The target was a thioredoxin-like protein from Thiohalophilus.

Target sequence: MKLQLLIAGQLPSCLETRDVWQSVCAQHGVGLEIIEVEDEHGQAMIDKLGIKSFPVLLADGKIRAVGRPDPQHAADILQNLLIS

Starting nanobody (VHH), numbered sequentially along the chain: QVQLVETGGGLVQAGGSLRLSCAASGNISSAIVLGWYRQAPGKQRELVAAIALFGFTKYADSVQGRFTISRDNAKNAVYLQMNSLTPEDTAVYFCNARFSNANNPGAEEHYWGQGTQVTVSS

Computed backbone of the complex, before any changes:
Amino acid sequence: MKLQLLIAGQLPSCLETRDVWQSVCAQHGVGLEIIEVEDEHGQAMIDKLGIKSFPVLLADGKIRAVGRPDPQHAADILQNLLIS
Amino acid sequence: QVQLVETGGGLVQAGGSLRLSCAASGNISSAIVLGWYRQAPGKQRELVAAIALFGFTKYADSVQGRFTISRDNAKNAVYLQMNSLTPEDTAVYFCNARFSNANNPGAEEHYWGQGTQVTVSS
Repeated sequence: MKLQLLIAGQLPSCLETRDVWQSVCAQHGVGLEIIEVEDEHGQAMIDKLGIKSFPVLLADGKIRAVGRPDPQHAADILQNLLIS
Repeated sequence: QVQLVETGGGLVQAGGSLRLSCAASGNISSAIVLGWYRQAPGKQRELVAAIALFGFTKYADSVQGRFTISRDNAKNAVYLQMNSLTPEDTAVYFCNARFSNANNPGAEEHYWGQGTQVTVSS
């Protein structure tokens, strides 16, 4: 399972959510790729998936979570994704 | 490198119980998911039960409420308690350990046991 977090770099909500997902993924031994919306890769994902708000978590190229989960909610999301 | 060995299979009458054990020769405490799969003759291998690193579980609909997966990191083992068995549970049961690759997040490693036969007679 390939996890990617798409963020709009300097937004406080994106930075806070990045920190949550990075911590939760590390605790579960799972890799996470951070993708900036301003990069070529980020722009291509926005166009392909019609993404209009940030941050967005993707698993295997599909949107799986949006918004700002707290650490426990993010852990629950991650564990559900791992066993699906 | 991990080697997995299943034990506890056998012949049991319908309504009976069995407990499968999976012993590992390598450390499985960091496996992101441990699971039990089964394959009946002529069918595809299917997930029976999975347990994530911090205890989230998933069960196939057909076994929900009858089967319980557990892990014991101190014993380097994973278990499947099977209750209220029916002939439809007859299959070879396989243990699986899944590891993340931190250097290549899309590339996961799976380790499989050789399987143990479970046969449920009416």

All structures and outcomes here were computed, and none was measured.

Round 1 tested Ser100→Asp in the binder's CDR3. The starting design had no reliable modelled position on the target, so the serine's partners were unknown. Predicted binding worsened with the mutation. The variant could not be placed either, leaving no contacts to explain the result.

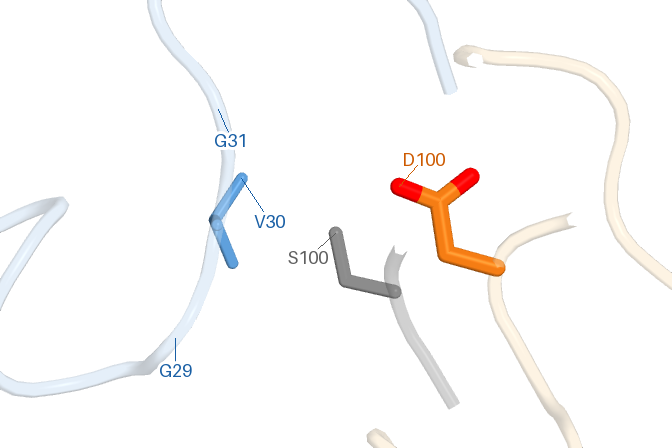
Ser100→Asp with target Gly29, Val30 and Gly31; close-ups show the old side chain in gray, the new one in orange and target residues in blue. The close-ups each come from a single predicted structure, whose polar contacts are dashed; some don't hold up in repeat predictions, and the text doesn't count them.

Round 2 made Phe54→Asn in CDR2, where the phenylalanine likewise had no assignable contacts. With this mutation, the complex was expected to be less stable. A small polar amide had replaced an aromatic ring, but the binding mode remained uncertain, and so did the cause.

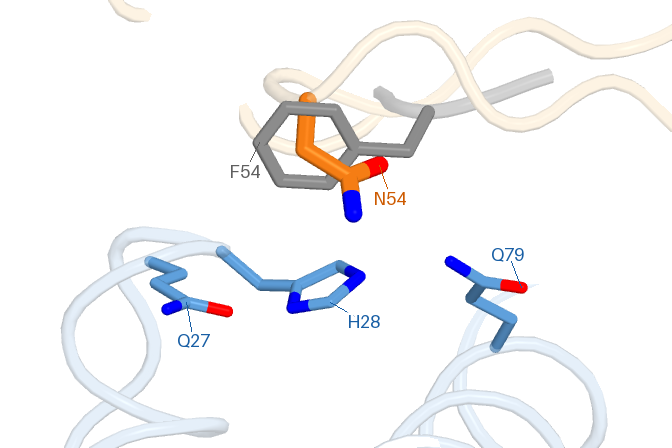
Phe54→Asn with target Gln27, His28 and Gln79.

Round 3 introduced Arg98→Ser in CDR3, removing a long, positively charged side chain whose partners were unknown. Predicted affinity decreased relative to the running best, still the starting design. No trustworthy complex emerged to show why.

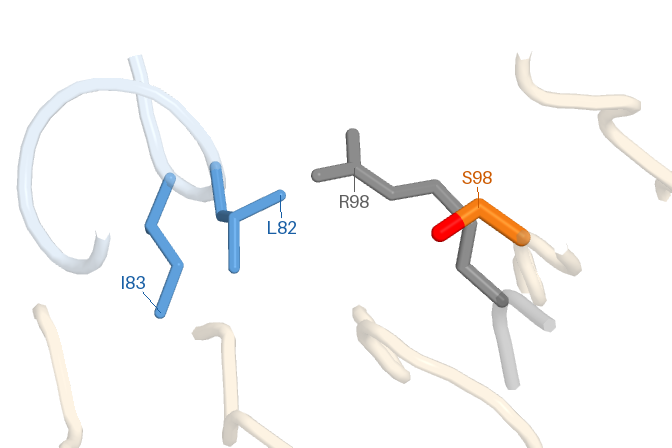
Arg98→Ser with target Leu82 and Ile83.

Round 4 tried Thr57→Glu in CDR2, at another residue without established contacts. Modelled binding worsened. With the binder's orientation unresolved, the loss could not be traced to either the added charge or the added length.

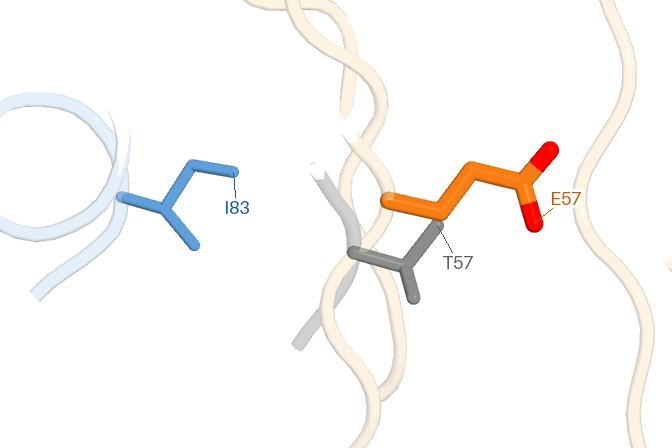
Thr57→Glu with target Ile83.

Round 5 made Lys58→Met in CDR2, taking away a positive charge while keeping a long side chain. What the lysine touched was unknown. The complex was predicted to be less stable once the binder carried methionine. Again there were no dependable contacts to interpret, and the starting design stayed the running best.

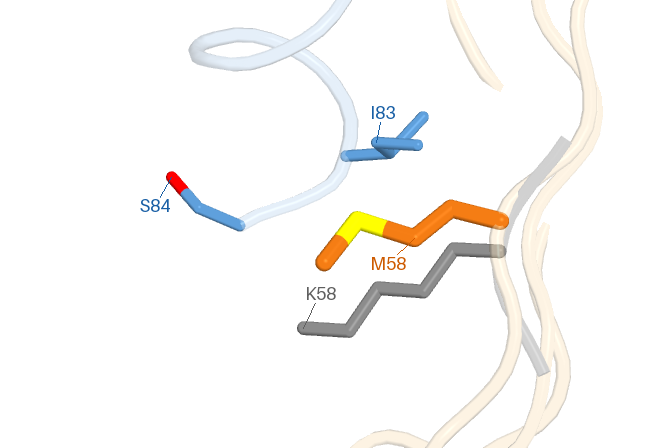
Lys58→Met with target Ile83 and Ser84.

Round 6 tested Leu53→Phe in CDR2, where the leucine had no defined partners. Predicted affinity increased over the running best, and the mutation was carried forward. The binder now took a credible position, with Phe53 against target His28, Leu78, Gln79 and Leu82. The larger, flat ring probably covered this partly hydrophobic helical patch better than leucine could, helping to settle the binder in one orientation.

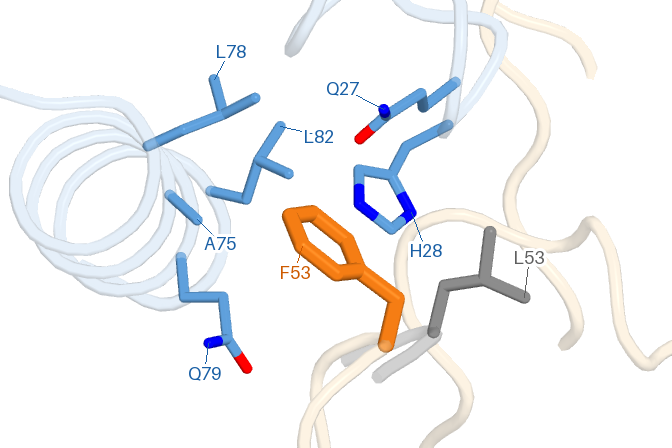
Leu53→Phe with target residues including His28, Leu78, Gln79 and Leu82.

Round 7 introduced Ser100→Lys in CDR3. In the new running best, the serine rested against target Val30 and hydrogen-bonded to the backbone of target Gly31. Predicted binding worsened sharply, and the mutation was dropped. The binder could no longer be placed reliably, which suggested that a long, charged side chain did not fit so close to the target loop.

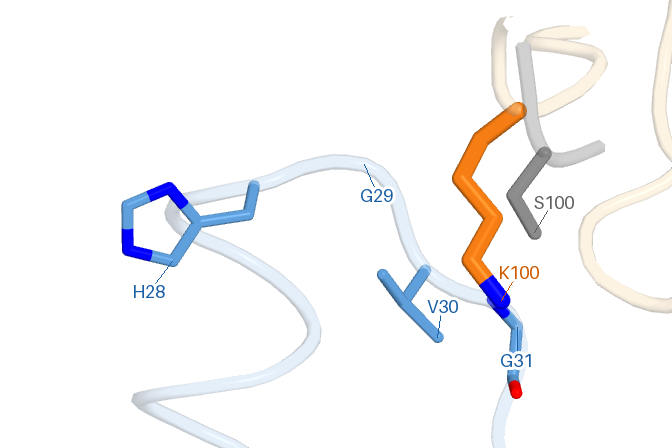
Ser100→Lys laid onto the earlier design's pose, with target His28, Gly29, Val30 and Gly31.

Round 8 tried Arg98→Phe in CDR3, where the arginine donated a hydrogen bond to the backbone of target Leu82. With phenylalanine there, the complex was expected to be far less stable. The variant had no well-defined binding mode. Phenylalanine cannot make that bond, and the serine tried earlier was probably too short to reach, so both arginine's length and its polar tip seemed to matter.

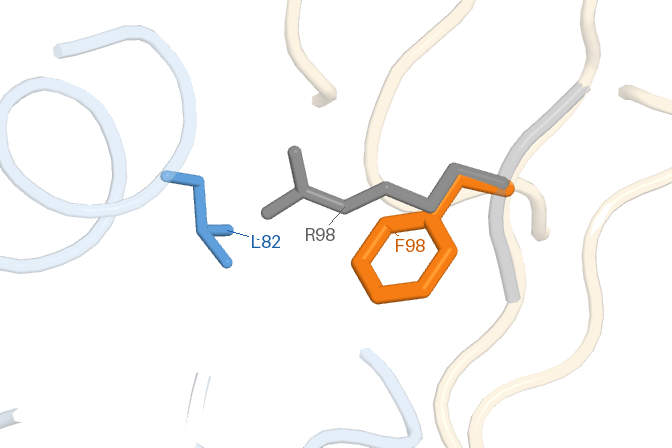
Arg98→Phe laid onto the earlier design's pose, with target Leu82.

Round 9 made Ala52→Ser in CDR2, at an alanine lying against target Gln79. Computed affinity fell steeply compared with the running best, which was retained. The variant's position on the target became uncertain. One possible reason was that the added hydroxyl entered a snug space where it would shed water without finding a hydrogen-bond partner.

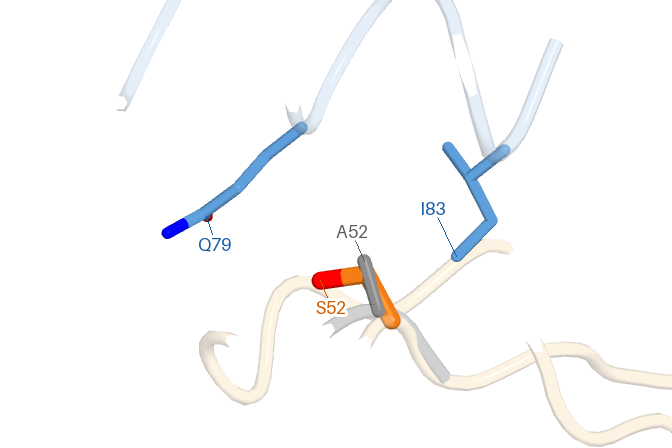
Ala52→Ser with target Gln79 and Ile83.

Round 10 tested Asn101→Tyr in CDR3, where the asparagine only grazed target Gly31. Predicted binding improved, and Tyr101 joined Phe53 in the running best. Binder Tyr101 and Ala102 both formed backbone-to-backbone hydrogen bonds with target Gly29, and Ala102 also settled against it. Meanwhile, binder Ile32 lost contact with target Val30, and binder Ser100 lost its bond to target Gly31. Since the new bonds came from the main chain, tyrosine probably helped by changing how the loop lay.

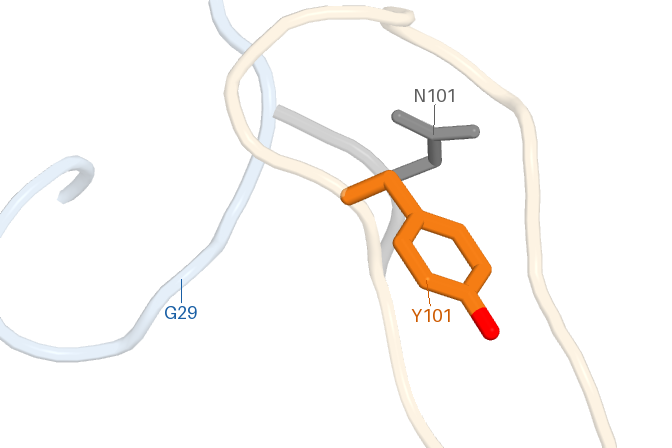
Asn101→Tyr with target Gly29.

Round 11 introduced Pro105→Ala in CDR3, where the proline sat against target Gly31 and Leu32. The complex was predicted to be about as stable as before, and the mutation was not adopted. Alanine touched the same residues, suggesting that a small nonpolar side chain was enough even without proline's rigid ring.

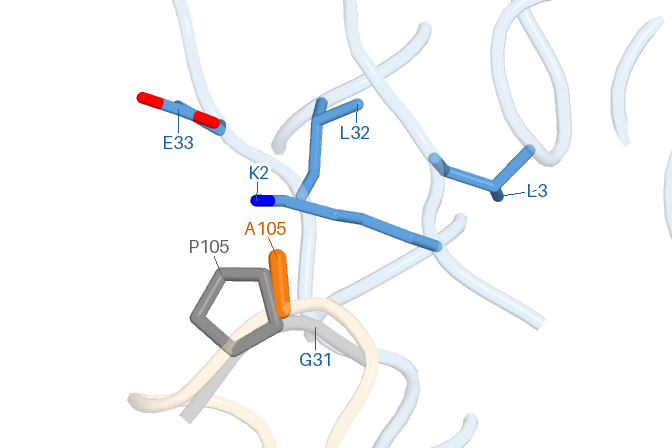
Pro105→Ala with target Lys2, Leu3, Gly31, Leu32 and Glu33.

Round 12 tried Ser100→Gly in CDR3. The serine still leaned on target Val30, though without its earlier hydrogen bond. Predicted affinity rose relative to the running best, and Gly100 was kept. Glycine made only glancing contact with target Gly29, and binder Ala102 lost its backbone bond to that residue, so the contacts did not explain the gain. Removing the side chain may have eased crowding or backbone strain, which would also fit the poor results with the larger aspartate and lysine.

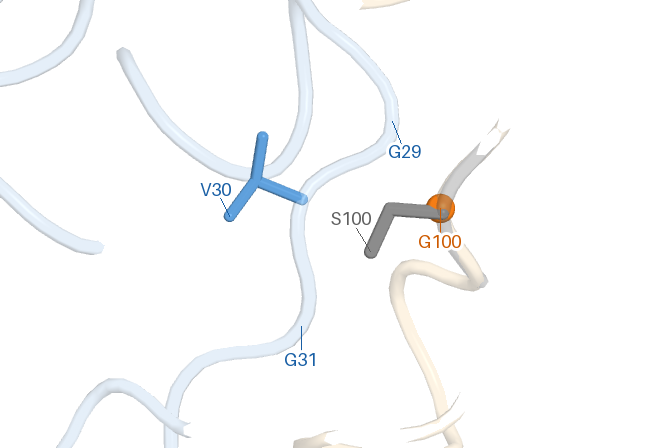
Ser100→Gly with target Gly29, Val30 and Gly31.

Round 13 repeated Pro105→Ala on the design containing Gly100, in which the proline reached target Glu33 as well as Gly31 and Leu32. Modelled binding held at about the same level, and proline stayed. Alanine preserved those contacts, although binder Ala102 no longer rested on target Gly29. The site again appeared to accept either compact residue.

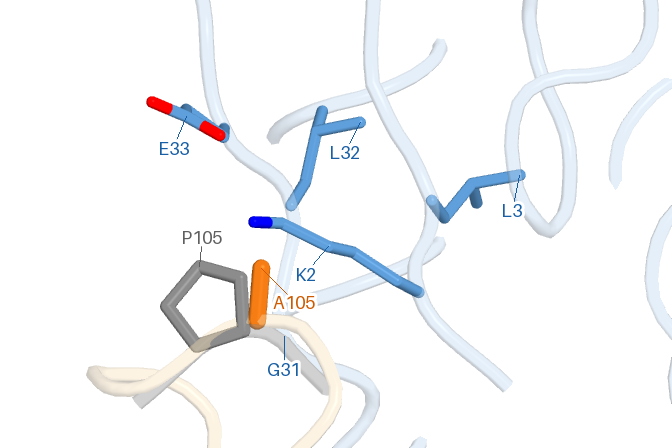
Pro105→Ala with target Lys2, Leu3, Gly31, Leu32 and Glu33.

Round 14 made Gly106→Met in CDR3, where the glycine brushed Met1 and Lys2 at the target's N-terminus. With this mutation, the complex was expected to be much less stable. Methionine lay against target Lys2, while binder Pro105 lost its contact with target Glu33. The loop probably depended on glycine's small size or flexibility, and a bulky replacement may have displaced its neighbor.

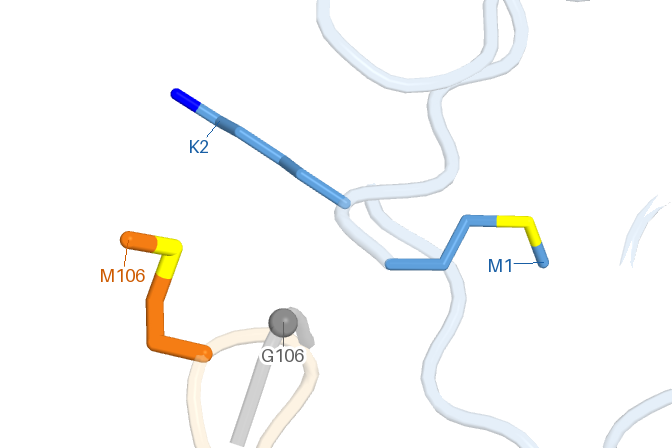
Gly106→Met with target Met1 and Lys2.

Round 15 tested Pro105→Tyr, replacing the CDR3 proline that lay across target Gly31, Leu32 and Glu33. Computed affinity decreased against the running best. Tyrosine contacted target Lys2, Leu3, Gln4 and Glu33 and hydrogen-bonded to Gln4, but gave up Gly31 and Leu32. Because proline and alanine both touched those loop residues, a close fit there seemed to be worth more than the large ring's wider reach.

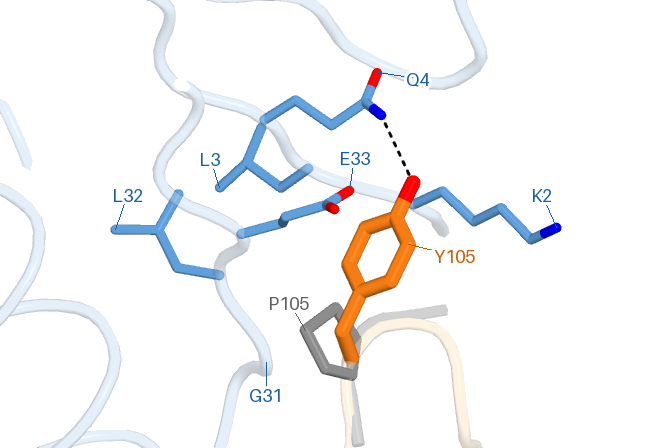
Pro105→Tyr with target Lys2, Leu3, Gln4, Gly31, Leu32 and Glu33.

Round 16 introduced Ile32→Val in CDR1, where the isoleucine pressed against target Leu82. Predicted binding worsened, so isoleucine was retained. Valine still touched Leu82, and no change of partner accounted for the loss. Being one carbon smaller, it may have filled the space less completely.

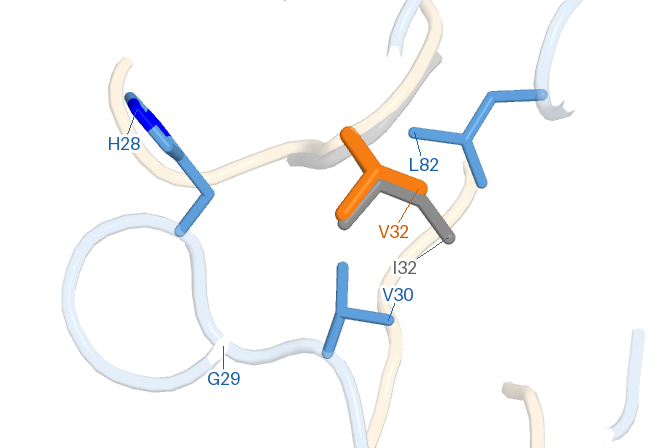
Ile32→Val with target His28, Gly29, Val30 and Leu82.

The best design overall carried Leu53→Phe/Ser100→Gly/Asn101→Tyr. It was predicted to bind far better than the starting design, and its interface was modelled with confidence.

Final sequence: QVQLVETGGGLVQAGGSLRLSCAASGNISSAIVLGWYRQAPGKQRELVAAIAFFGFTKYADSVQGRFTISRDNAKNAVYLQMNSLTPEDTAVYFCNARFGYANNPGAEEHYWGQGTQVTVSS

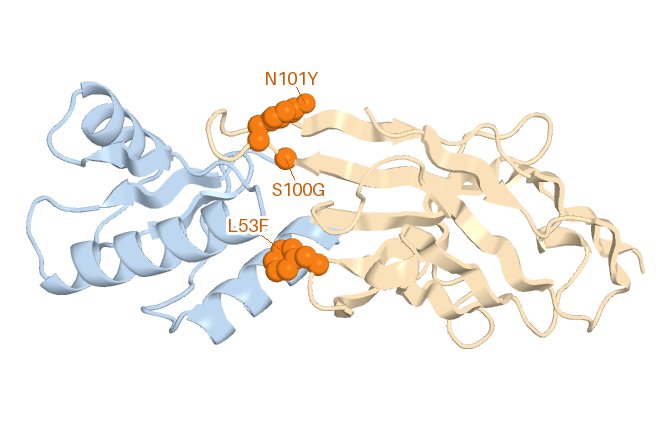
The whole final complex, with the target in pale blue, the binder in pale orange and the side chains that differ from the start as orange spheres.

The predictions favored a binder that covered the target's helical surface with nonpolar side chains. That meant an aromatic ring at binder position 53 against target His28, Leu78, Gln79 and Leu82, a small alanine at 52 beside target Gln79, and isoleucine at 32 on target Leu82. Binder Arg98 supplied a long hydrogen-bond donor to the backbone of that same leucine. In the final model, the backbones of binder Phe54, Gly55 and Phe56 also bonded to target Gln79, with both phenylalanines lying on the helices. Binder Val33 and Lys58 covered target Ile83, and binder Glu108 bonded to the backbone of target Met1. These further contacts were not tested by mutation once the binder had a defined position.

Along the target stretch from Gly29 to Glu33, the predictions favored a CDR3 that approached closely and bonded through its main chain. This called for glycine at binder positions 100 and 106, a compact proline or alanine at 105, and tyrosine at 101, whose backbone paired with target Gly29 and Gly31 in the final model. They disfavored charged side chains at 100, bulk at 105 or 106, a hydroxyl at 52, a shorter side chain at 32 and the loss of arginine at 98. Phe54→Asn, Thr57→Glu and Lys58→Met were also disfavored, though only in a starting design whose placement was uncertain.